Side-chain changes in a minibinder against Pseudomonas ClpP

The starting design is a helical minibinder of 68 residues, modelled against the ATP-dependent Clp protease proteolytic subunit (ClpP) from Pseudomonas.

Starting design: MFDRFFEAFARSPEGGRLLREIVELPEDETEVAFEVLERVVEERGDSEDFAEEVKRRLREKIRELRRR

Target: MADHQLRLEKYVDFDNVNPIIGVLNNAVHGDQIEILIVANRGGAVDAAFDLVDAIRQTKASVKLRFSRYIISAAAYIWCWFFVRPESHVEAELPHKPGVVVYHRPRRILNDEHIVFLDELDPNHPYCALMKVIVDKFDELFDELLVVMGYSVANDQPIRFEDADFRHERYHMRTAYYANHDVTLPA

Binder L19, V23 and F34 cover a strand surface around target Y69 and V99. Binder F6 and V41 rest on target P97, and A10 on target P185. Target R41 hydrogen-bonds to binder T30 and the backbone of V23 and L25, while binder E38 forms a salt bridge with target R68.

Structures and outcomes alike are computed, with no lab measurement behind them. Every change is to the binder, and each variant is built on and compared with the best design so far, the template.

E27L replaces a helix 3 glutamate that grazes target K10 and R41. Introducing it lowers predicted affinity. No reliable pose emerges, but an acid plausibly suits these basic neighbors better than a hydrocarbon does.

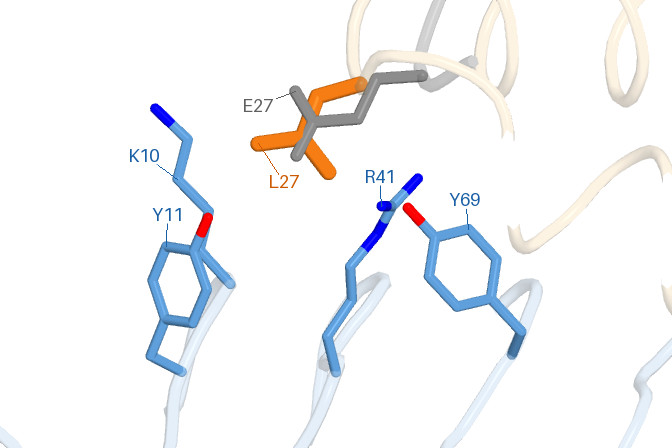
E27L near target K10, Y11, R41 and Y69, with the old side chain gray, the new one orange and target residues blue. Each close-up shows one of several predicted models, with close polar atoms joined by dashes; the description keeps to bonds found in a majority of the models.

L19V shortens a leucine lying on target V99, and E27K reverses the charge near target K10 and R41. The binder bearing both is predicted to stick far worse than the template. Its placement is uncertain, and lost packing, charge repulsion or both could be responsible.

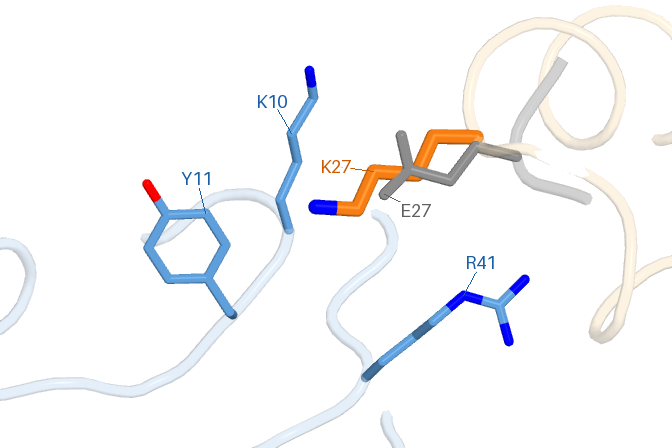
E27K laid onto the template's pose, with target K10, Y11 and R41.

R20Q changes a helix 2 arginine that brushes target T183. The result is modelled as about as tight a binder as the template, which stays. Q20 hydrogen-bonds to target D181 and T183, perhaps only repaying the cost of displacing water.

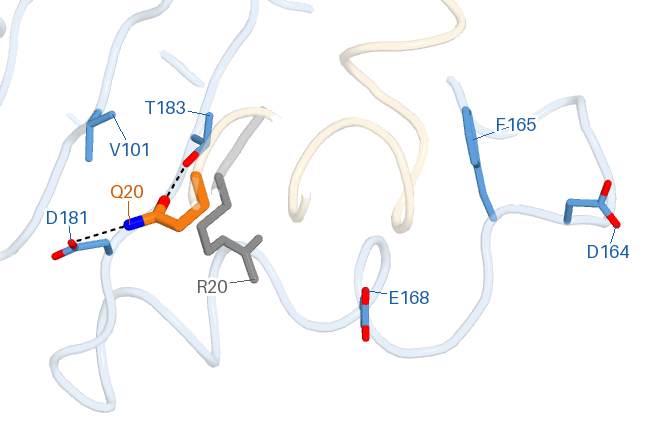
R20Q with target V101, D164, F165, E168, D181 and T183.

T30S removes a methyl from a helix 3 threonine that hydrogen-bonds to target R41 and leans on target Y69. The prediction suggests better binding, and this variant becomes the template. S30 only skims target Y69, and the pose shifts. The reduced contact does not explain the gain, though a smaller residue may let the binder settle differently.

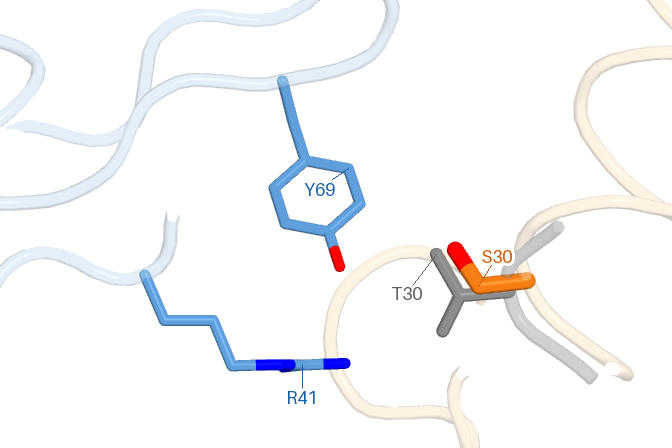
T30S with target R41 and Y69.

V23Y enlarges a valine nestled against target Y69, I71 and V99, while F34I replaces a ring lying across target R68, Y69 and V99. Should the binder carry both, its affinity is expected to fall sharply. No dependable pose results. Tyrosine may crowd this patch, or isoleucine may leave it underfilled.

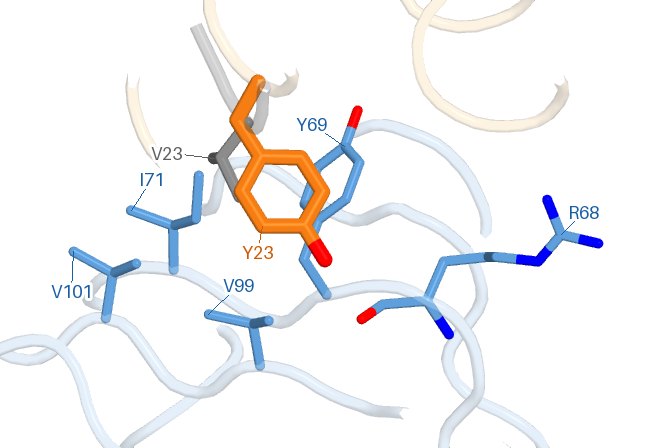
V23Y laid onto the template's pose, with target R68, Y69, I71, V99 and V101.

E31Y replaces a helix 3 glutamate that forms a salt bridge with target R68 in the template. The computed binding verdict is strongly unfavorable. The binder cannot be placed with confidence, possibly because a bulky neutral ring is a poor substitute for the charge pair.

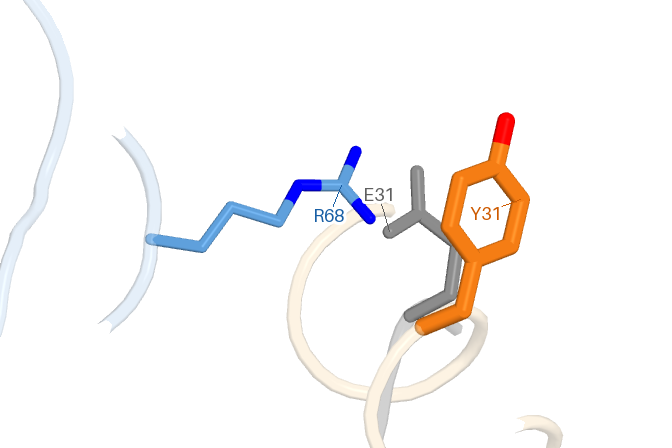
E31Y beside target R68.

R20I changes the arginine at the edge of target T183, and F34Y adds a hydroxyl to the ring on target R68, Y69 and V99. Introducing them lowers predicted affinity. I20 rests on target T183, while Y34 hydrogen-bonds to the target R68 backbone and leaves target V99. The pose shifts, pulling binder L37 and E38 off target P97. Satisfying the hydroxyl may cost packing, though neither change is tested alone.

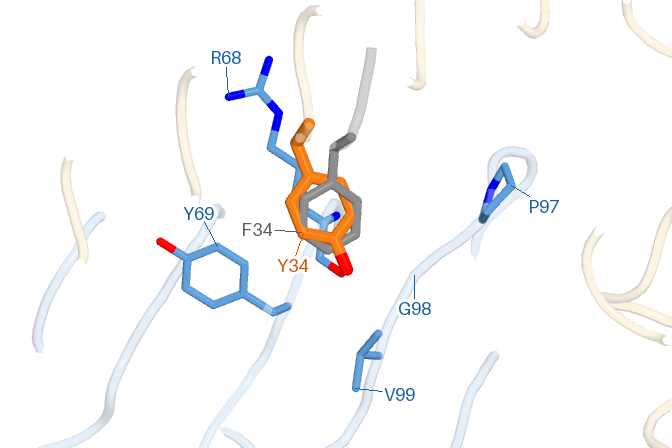
F34Y with target R68, Y69, P97, G98 and V99.

S30Y puts a large ring where serine lightly meets target Y69. The binder bearing it is expected to stick far worse than the template. It has no well-defined pose. Together with the gain from T30S, this suggests that position 30 has little room.

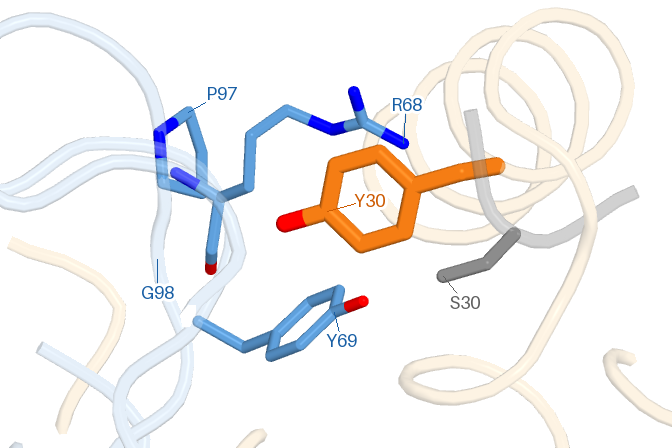
S30Y with target R68, Y69, P97 and G98.

R20T alters the light contact with target T183, and E27I removes a glutamate now salt-bridged to target K10. The result is a looser predicted binder than the template. T20 hydrogen-bonds to target T183, I27 lies against target Y11 and R41, and binder E38 leaves target P97. The new contacts apparently fail to make up for the lost ones.

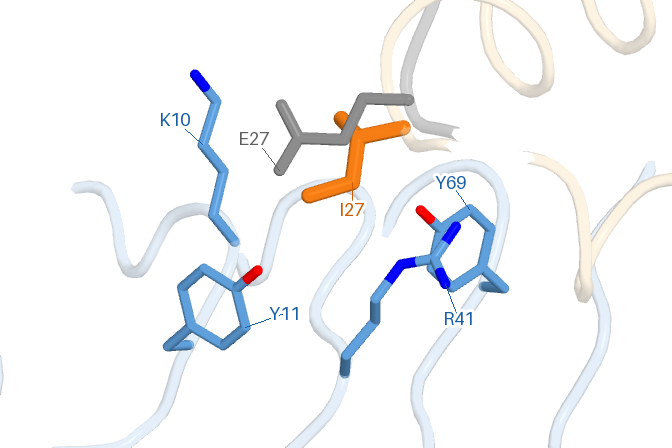
E27I with target K10, Y11, R41 and Y69.

E27Q neutralizes the partner of target K10, and V41L enlarges a helix 3 contact with target P97. Modelling the pair suggests poorer binding. Q27 hydrogen-bonds to the target A39 backbone, and L41 still meets target P97. The missing salt bridge is the likelier cause, although leucine may contribute.

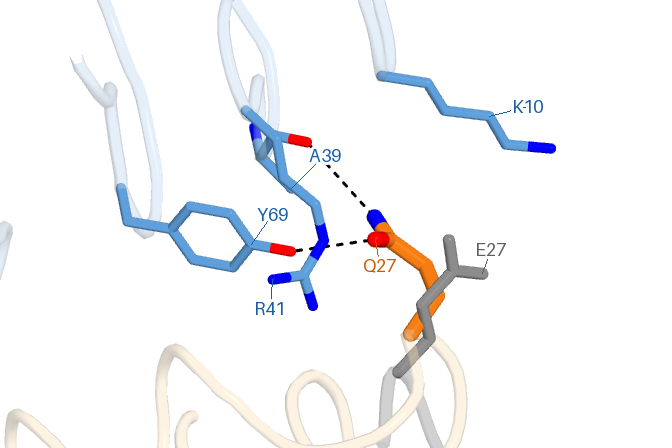
E27Q with target K10, A39, R41 and Y69.

P13E replaces a helix 2 proline with no lasting target contact, and E31R reverses the charge paired with target R68. Should the binder carry these, its predicted affinity falls. E13 grazes target E168, and R31 lies against target R68. The salt bridges from binder E27 and E38 also disappear, so the added positive charge may unsettle helix 3's contacts, though P13E could share the blame.

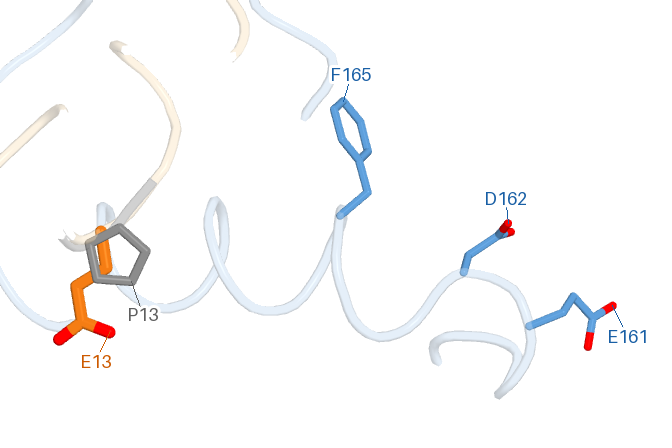
P13E with target E161, D162 and F165.

R11W replaces a helix 1 arginine now resting on target R159, and F34N takes the ring off target R68, Y69 and V99. The predicted verdict on binding is heavily unfavorable. No trustworthy pose remains. A small polar amide probably covers the patch poorly, but the tryptophan's effect cannot be separated out.

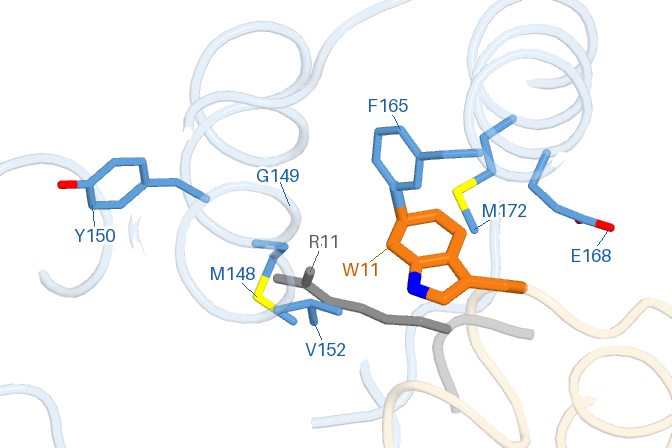
R11W with target M148, G149, Y150, V152, F165, E168 and M172.

E31A trims away the acid paired with target R68. Introducing it lowers computed affinity. A31 still touches that arginine, but binder E38 loses its salt bridge to it too. Binder M1 reaches target A186 and binder E24 moves away from like-charged target D181, evidently without compensating. Every replacement so far points to a need for negative charge at position 31.

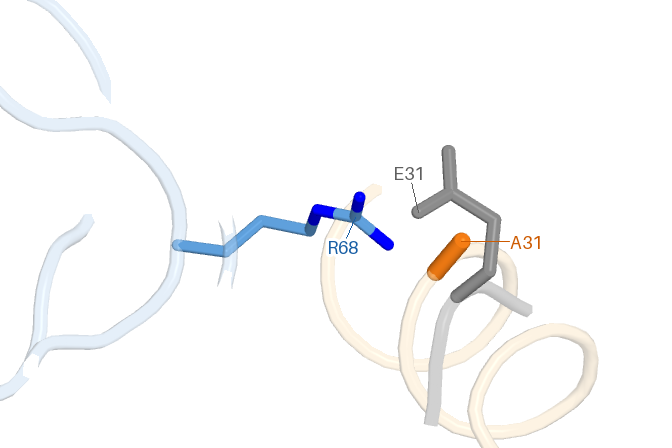
E31A beside target R68.

F6Y adds a hydroxyl to the helix 1 ring on target P97, and R20K swaps the arginine brushing target T183 for lysine. The binder bearing both is predicted to stick far better, and it becomes the template. Y6 stays on target P97, while K20 sits more fully against target T183. These modest differences do not explain so large a gain, and neither change can take sole credit.

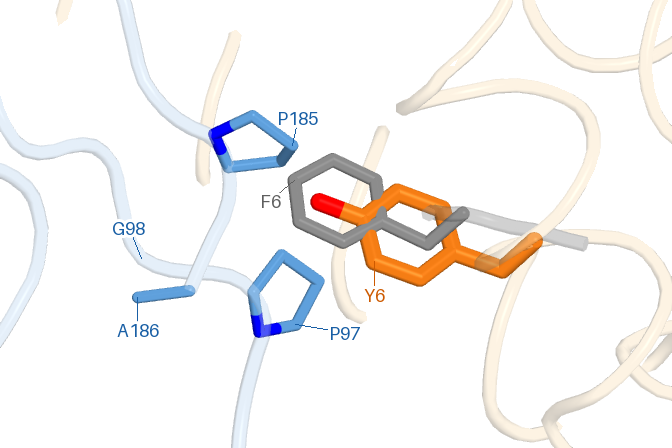
F6Y with target P97, G98, P185 and A186.

Y6H puts a smaller ring in place of the tyrosine on target P97. The result is a tighter predicted binder and is carried forward as the template. The pose shifts: H6 moves to target P185, binder F5 settles on target P97 and P185, and binder M1 reaches target M148. Histidine may help by letting more of the binder's N-terminal end lie against the target.

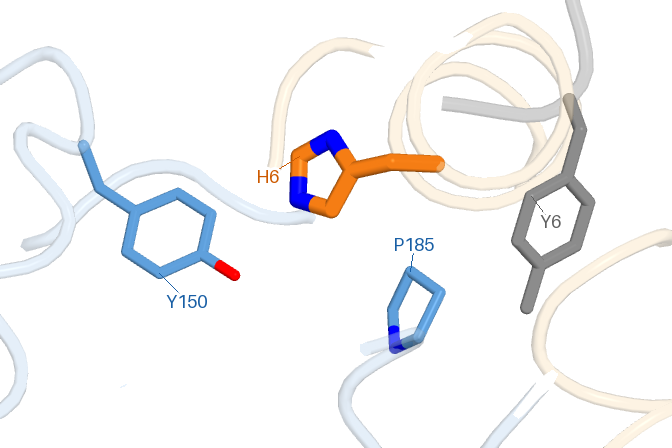
Y6H with target Y150 and P185, the old binder laid onto the new pose.

F2W enlarges a residue in the N-terminal loop that has no consistent target contact. The calculation suggests poorer binding. W2 meets target A186, but binder M1 loses target M148, so the larger ring may displace a more useful contact.

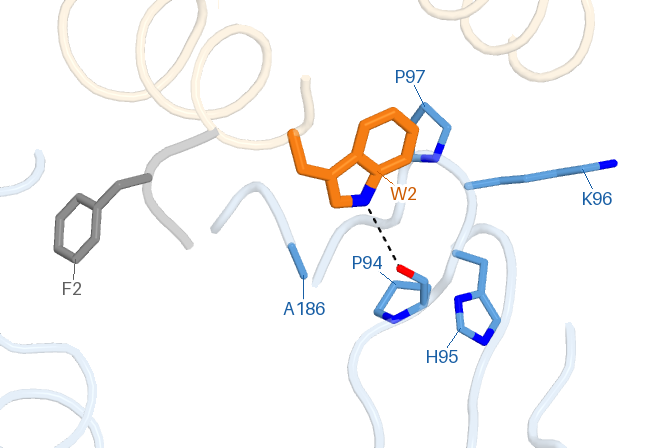
F2W with target P94, H95, K96, P97 and A186, the old binder laid onto the new pose.

R17Y changes a helix 2 residue with no regular target partner, and E27Q removes the charge paired with target K10. Should the binder carry both, its affinity is expected to fall. Y17 finds no partner either, Q27 only brushes target K10, A39 and Y69, and binder M1 leaves target M148. The lost acid is again a plausible cause, though it is not isolated here.

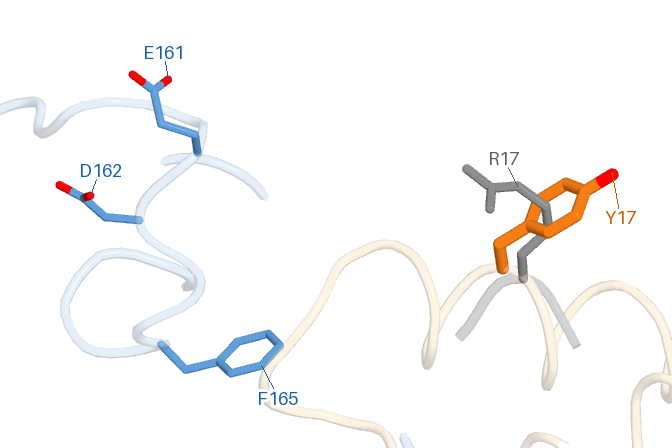
R17Y with target E161, D162 and F165.

E24N removes a helix 2 acid sitting close to like-charged target D181. The computed binding verdict is about neutral, and the template stays. N24 grazes target R41, while packing is lost between binder M1 and target M148 and between binder K20 and target D181. These losses may offset any relief from repulsion.

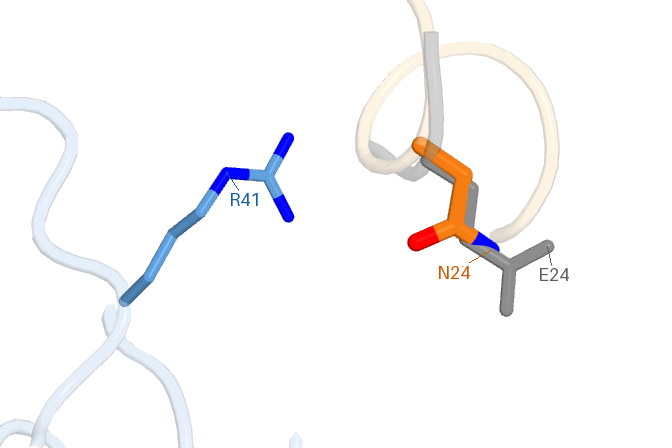
E24N beside target R41.

The best design carries F6H, R20K and T30S. It has a confidently modelled interface and is predicted to bind far better than the start.

Final design: MFDRFHEAFARSPEGGRLLKEIVELPEDESEVAFEVLERVVEERGDSEDFAEEVKRRLREKIRELRRR

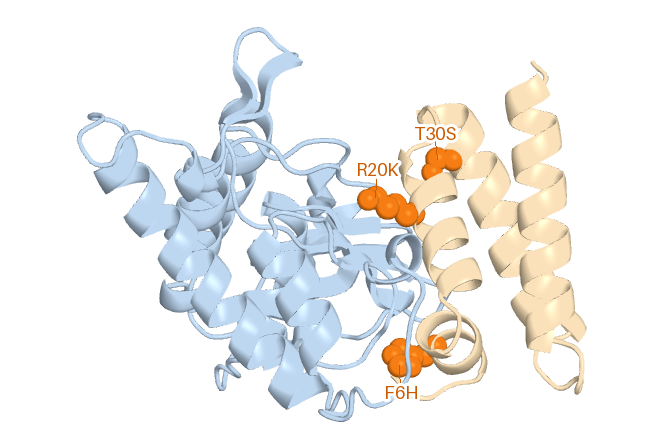
The final complex, with the target pale blue, the binder pale orange and the side chains that differ from the start as orange spheres.

Against this target, the predictions favor a closely fitted hydrophobic center, with binder L19, V23 and F34 covering the surface around target Y69, I71 and V99, and binder L37 and V41 on target P97. Beside it, they favor acids on helix 3: E27 for target K10, and E31 and E38 near target R68. The binder's backbone at V23 and L25 holds target R41.

They also favor a small serine at binder position 30, and histidine at position 6, with binder M1 and F5 extending the interface over target M148, P97 and P185. Binder K20 ends up against target T183 and salt-bridged to target D181, although its own contribution is never isolated. The predictions argue against losing the acid at binder position 27 or 31, adding bulk at 2 or 30 and, on the evidence of paired changes only, reshaping L19, V23 or F34. An added hydrogen bond alone is no assurance of better predicted binding.